Recognition of a rhodanese-related sulfurtransferase by a nanobody

A loop proline lay in the midst of the site on the target, a rhodanese-related sulfurtransferase, among aliphatic side chains and a few charged ones.

The target sequence was: MPQQIKKGYKALLAEADAVVPTLGIEEVRKLQGQDEVVFVDLRDPREIEREGKMPGAFHCPRGMLEFWIDPESPYHKPVFAQDKRFVFFCAGGWRSALAARTAIEMGLSPVAHLKGGFGAWKKAGAPTEMPQPRSEAQPKTGS

The starting nanobody was: EVQLVESGGGVVQPGGSLRLSCVASRITFSLLVMAWYRQTPGNQRDWLATINQGGLTAYADSVKGRFTVSRDNAKNTVYLQMNSLRPEDTALYYCRDMWYSYWGQGTLVTVSS

Structures and the effects of substitutions were all predicted by computation, not measured. Numbering is sequential along each chain and follows no antibody scheme.

In the starting model that proline, target P21, was contacted by binder V33 from CDR1 and by M98 and W99 from CDR3. W99 also lay against target L23, R85, F86, V87, P110, V111 and A112. The backbones of binder W99 and Y100 hydrogen-bonded to target R85, and binder R96 bonded to target S109. In CDR2, T50 rested on target V19, while N52 and L56 met target D17 and A18. Each mutant was made from and compared with the reference, the best design up to that point.

1. Given T50R/Y100S, the mutant was expected to fall far short of the reference in binding the target. Binder T50 had rested on target V19, and the backbone of Y100 had bonded to target R85, but the mutant could not be placed reliably. A long, charged arginine seemed ill suited to a nonpolar contact, although the loss of the aromatic ring in CDR3 may have mattered as much.

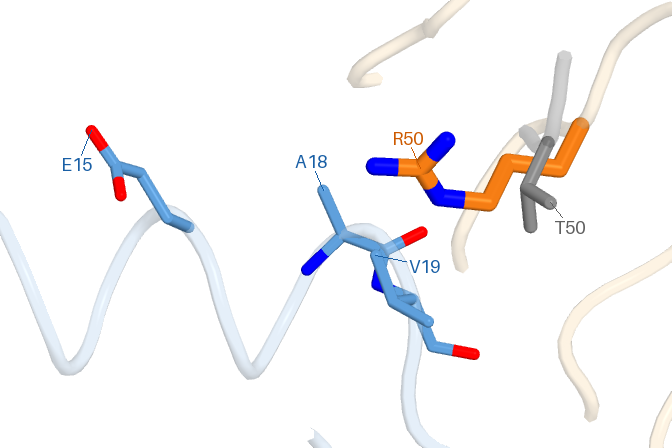
T50R is shown with the old side chain in gray, the new one in orange and target E15, A18 and V19 in blue. Throughout, dashed lines are the polar contacts of just the one model drawn; a bond that most other predictions lack is treated as absent in the text.

2. With M98N in CDR3, the reference was predicted to remain by far the better binder. Methionine had lain against the ring of target P21, and no dependable arrangement emerged with asparagine. A short polar amide was presumably a poor replacement for a flexible, nonpolar chain beside proline, whose side chain offers no hydrogen-bonding partner.

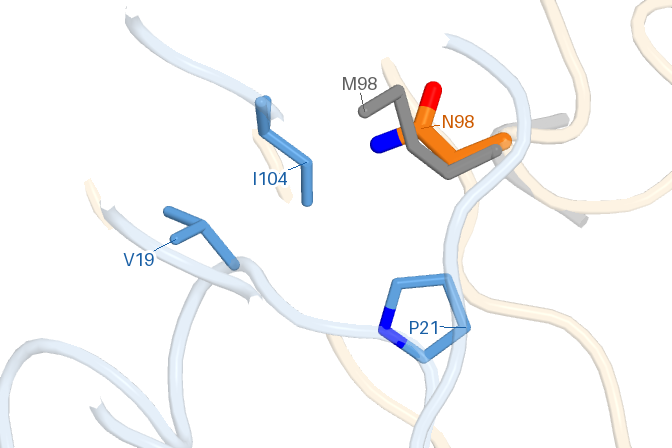
M98N is shown with target V19, P21 and I104.

3. A58W was likely, relative to the reference, to be severely detrimental to binding. This CDR2 alanine had only grazed target A18 and V19, and the mutant's position on the target was uncertain. Light contact need not imply spare room, and the indole was probably too large for the space beside the target helix.

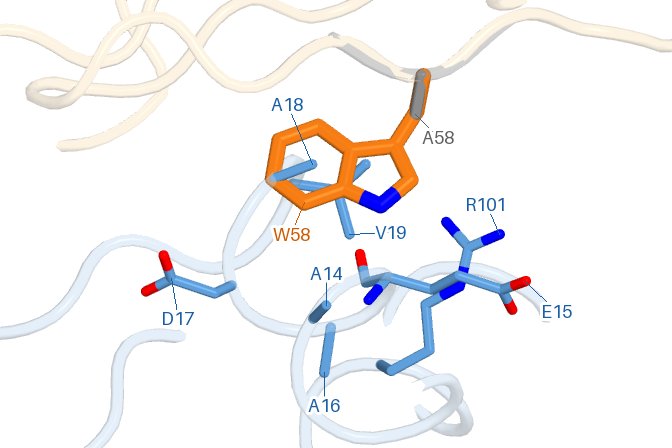
A58W is overlaid on the reference pose, with target A14 through V19 and R101.

4. Adding V33P to the binder made predicted binding much weaker. The CDR1 valine had contacted target P21, whereas the mutant gave no trustworthy complex. Proline is also nonpolar, but it restricts the backbone and lacks an amide hydrogen, so the cost may have come from a distortion of CDR1.

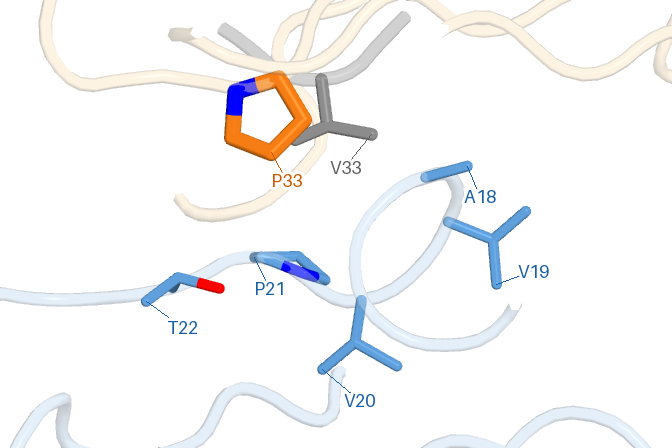
V33P is shown beside the target stretch from A18 to T22.

5. T50V/Y100H was expected to weaken binding. Valine, similar in shape to threonine, preserved the CDR2 contact with target V19. In CDR3, histidine only brushed target R85, and the backbone hydrogen bond made by Y100 was gone. The visible loss was thus at position 100, but a cost from removing the threonine hydroxyl could not be excluded.

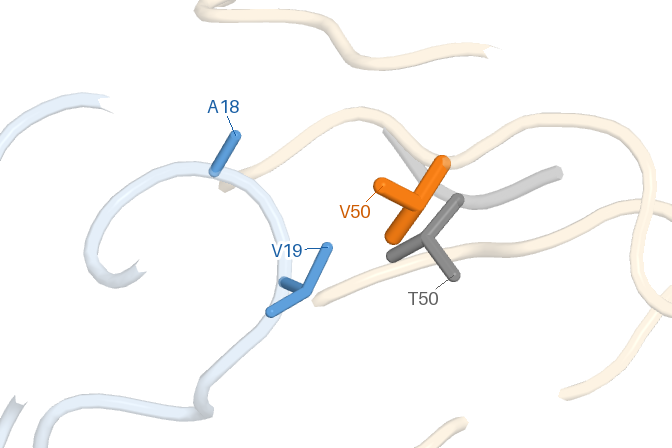
T50V is shown with target A18 and V19.

6. For L31M/Y100W, the prediction was enhanced binding. Binder position 31, in CDR1, had no persistent contact with the target as either leucine or methionine. Binder W100 kept the backbone hydrogen bond to target R85 and also packed against that residue. A broad indole is a good partner for arginine, which made Y100W the more plausible contributor, though neither substitution was tested alone. Both were carried forward in the new reference.

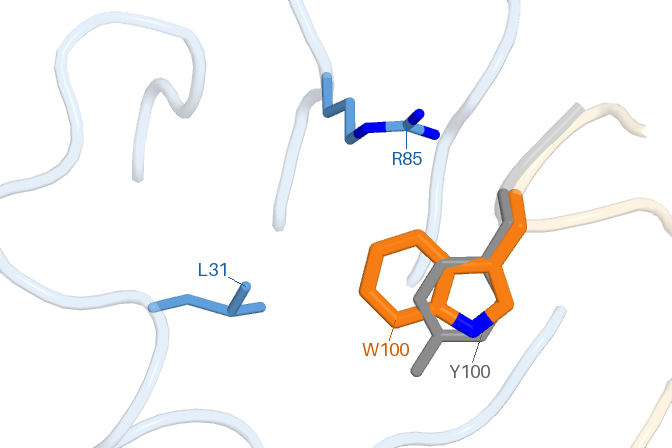
Y100W is shown with target L31 and R85.

7. Given T50V/W100R, the mutant was expected to bind less well than the reference. Binder V50 again lay on target V19, now joined by binder V33. R100, however, made only glancing contact with target R85, losing both the packing and the backbone bond of tryptophan. Repulsion between the arginines may have contributed, but as in mutant 5 the effect of T50V could not be separated.

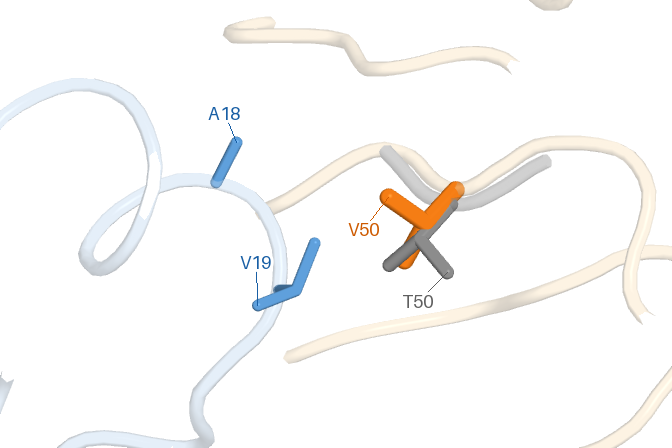
The T50V substitution is drawn beside target A18 and V19.

8. With R96W/W99D, the reference was predicted to be much the better binder. These CDR3 substitutions removed the arginine that bonded to target S109 and the indole that lay among target P21, L23, V87, V111 and their neighbors. No credible binding mode was found. Burying a carboxylate in so nonpolar a patch would be costly, although the added bulk at position 96 might also have interfered.

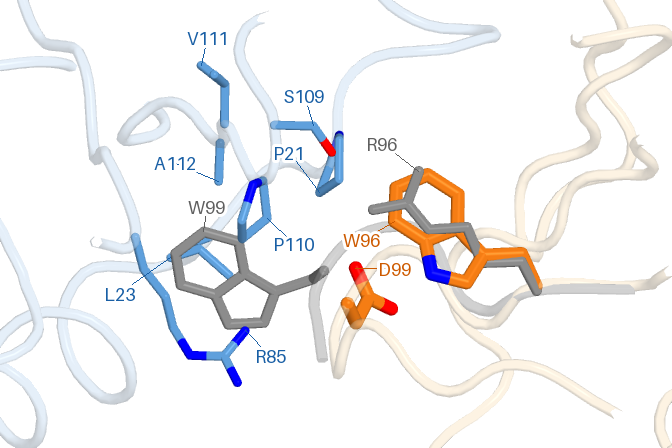
R96W/W99D is overlaid on the reference pose, with target P21, L23, R85 and S109 through A112.

9. V33L/R96L was likely to be beneficial for binding. Where binder V33 had reached target P21, leucine spanned V19, V20 and P21. Binder L96 gave up the bond to target S109 and made no lasting contact. Nearby, binder T50 exchanged its packing on target V19 for a hydrogen bond to the backbone of A18, while binder N52 and M98 ceased to pack against target A18 and P21, respectively. Wider nonpolar coverage by L33 may have outweighed these losses, but the gain belonged to the pair, and this mutant became the reference.

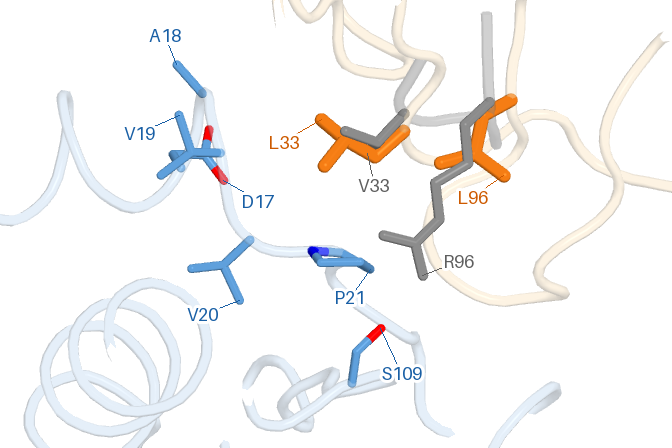
V33L/R96L is shown with target D17 through P21 and S109.

10. Adding L56H to the binder made predicted binding little different. The CDR2 leucine had lain across target D17 and A18, and histidine replaced that packing with a hydrogen bond to D17. The exchange appeared roughly even, perhaps because a surface hydrogen bond must compete with water. Leucine was retained.

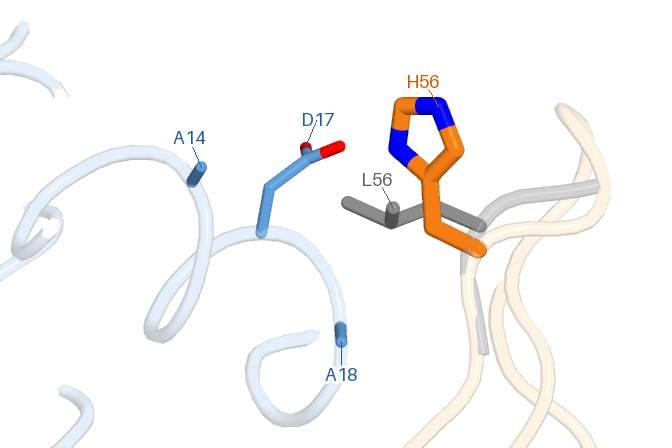
L56H is shown with target A14, D17 and A18.

11. L32H was expected to improve binding. In the reference this CDR1 leucine touched target L23. Histidine instead lay against target E27 and hydrogen-bonded to it, and binder W100 renewed its packing on target R85. Unlike histidine at position 56, this one supplied both a polar bond and close packing to its acidic partner, which may explain the different result. L32H was carried into the reference.

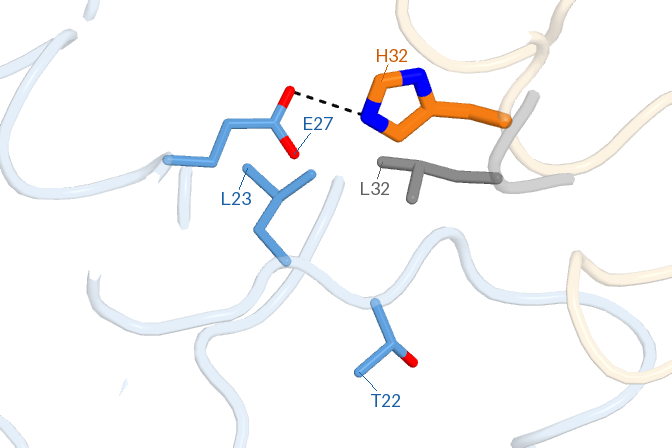
L32H is shown with target T22, L23 and E27.

12. For S101L, the prediction was essentially unchanged binding. The CDR3 serine had scarcely reached target R85 and P110, whereas leucine settled against P110. The added contact brought no evident benefit, possibly because it lay at the rim of the interface, and the substitution was not kept.

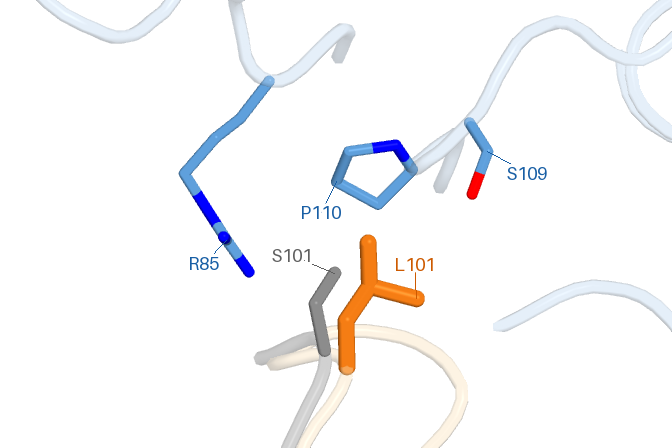
S101L is shown with target R85, S109 and P110.

13. Given W99T, the mutant was expected to fall far below the reference in binding. The CDR3 tryptophan had engaged target P21, L23, R85, V87, P110, V111 and A112. Threonine retained only P21 and lost the backbone bond to R85. Binder H32 gained a bond to the backbone of target T22, and binder W100 reached target L31, but these did not compensate. The small side chain apparently left most of the hydrophobic patch uncovered.

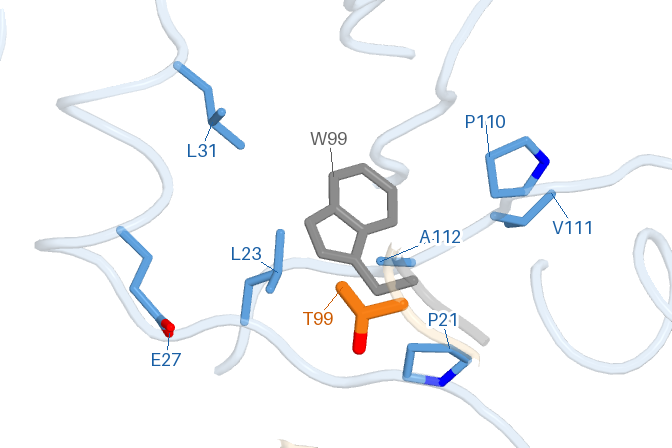
W99T is shown with target P21, L23, E27, L31 and P110 through A112.

14. With W99F, the reference was predicted to remain the better binder. Phenylalanine preserved most of the packing and reached target L31, but lost target P110 and the backbone bond to R85. Binder H32 and W100 gained the same contacts as in mutant 13, while binder N52 lost its bond to the side chain of target D17. The penalty was smaller than with threonine, suggesting that an aromatic ring met part of the requirement and that the larger indole fitted best.

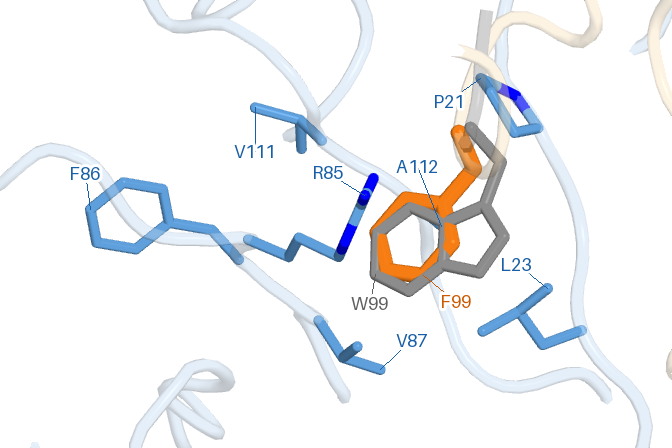
W99F is shown with target P21, L23, R85 through V87, V111 and A112.

15. M98I was likely, relative to the reference, to be detrimental to binding. By this stage the CDR3 methionine only skimmed target V19, P21 and P110, and isoleucine actually made closer contact with P21. The contacts therefore did not explain the result. Taken with M98N, it hinted that an unbranched, nonpolar chain helped to maintain the shape of CDR3.

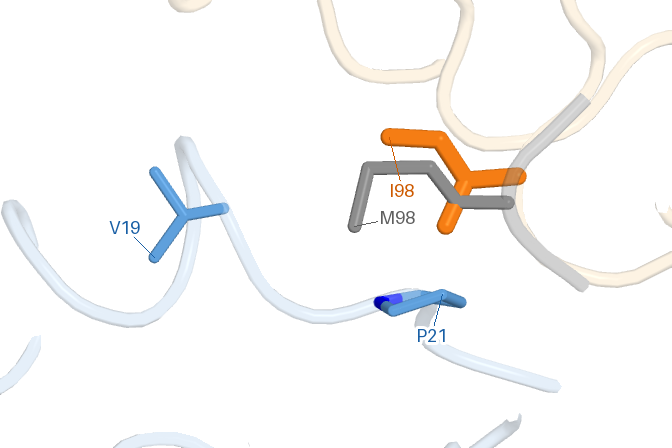
M98I is shown with target V19 and P21.

16. Adding T50W/L56W to the binder made modelled binding far weaker. Binder T50 had bonded to the backbone of target A18, and L56 had covered target D17 and A18. With two indoles in CDR2, the nanobody had no well-defined placement. Crowding against the target helix was a reasonable explanation, though it could not be assigned to either position.

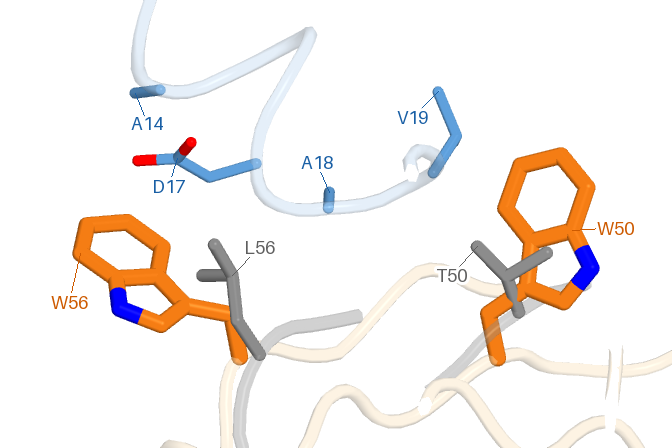
T50W/L56W is shown with target A14, D17, A18 and V19.

17. L33R/L56F was expected to weaken binding greatly. The binder's leucines had covered adjoining surfaces, L33 on target V19 through P21 and L56 on target D17 and A18. The mutant complex was too uncertain for new contacts to be read. Arginine probably brought charge to a nonpolar surface, and the rigid phenyl ring may have added a steric cost.

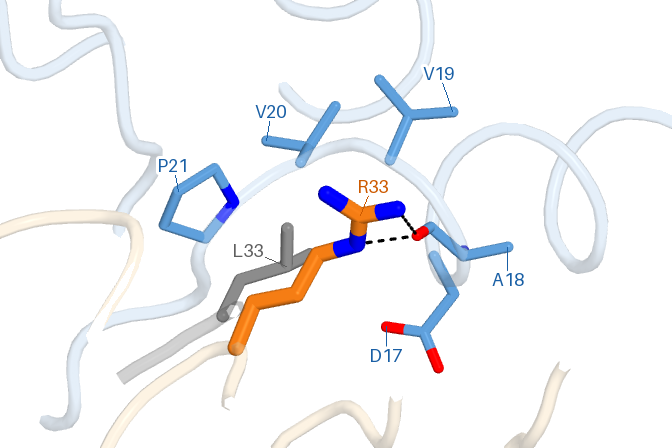
L33R is shown beside target D17 through P21.

18. For L33M/A58P, the prediction was sharply reduced binding. Binder M33 kept the contacts with target V19, V20 and P21 and added A18, which binder P58 also pressed against. Binder T50, however, lost its hydrogen bond to the backbone of target A18. Proline may have disturbed CDR2, but methionine could not be cleared, and the contacts alone hardly accounted for so large a decline.

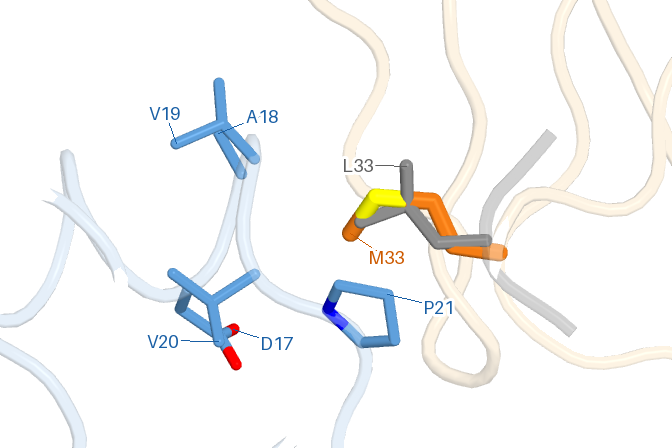
L33M is shown beside target D17 through P21.

The best design overall was mutant 11, which carried L31M/L32H/V33L/R96L/Y100W. It was predicted to bind far better than the starting nanobody, and its interface was modelled with confidence.

Its sequence was: EVQLVESGGGVVQPGGSLRLSCVASRITFSMHLMAWYRQTPGNQRDWLATINQGGLTAYADSVKGRFTVSRDNAKNTVYLQMNSLRPEDTALYYCLDMWWSYWGQGTLVTVSS

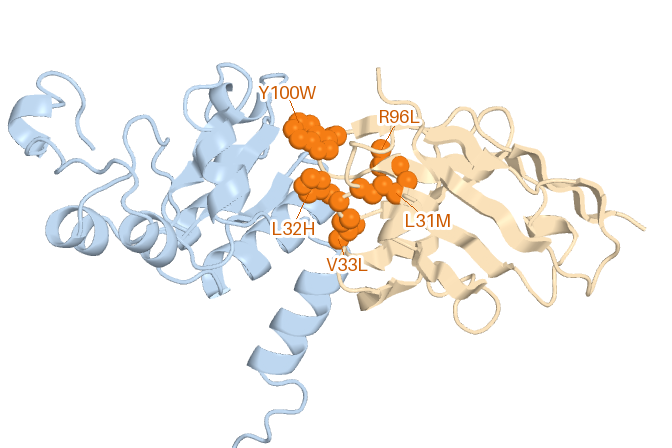
The whole final complex is shown with the target in pale blue, the binder in pale orange and the side chains that differ from the start as orange spheres.

The predictions favored, above all, tryptophan at binder position 99, covering the hydrophobic patch around target P21, L23, V87 and V111 while its backbone bonded to R85. In CDR1 they favored histidine at 32, as a hydrogen-bonding partner for target E27. Leucine at 33, across target V19 through P21, and tryptophan at 100, against target R85, also belonged to the preferred interface, though each arrived with a second substitution. In CDR2, the modest polar side chains of T50 and N52 bonded to the end of the target helix, and position 56 accepted leucine or histidine. Methionine was preferred at binder position 98 despite its light contact, whereas the bond from binder R96 was dispensable in the company of V33L.

The predictions disfavored smaller residues at 99, asparagine or isoleucine at 98, proline at 33 and tryptophan at 58. Paired substitutions also cautioned, less directly, against arginine at 33, 50 or 100, large aromatics at 50 and 56, and proline at 58. The favored binder matched nonpolar side chains to the hydrophobic middle of the site, offered hydrogen bonds to its acidic edges and kept CDR2 compact.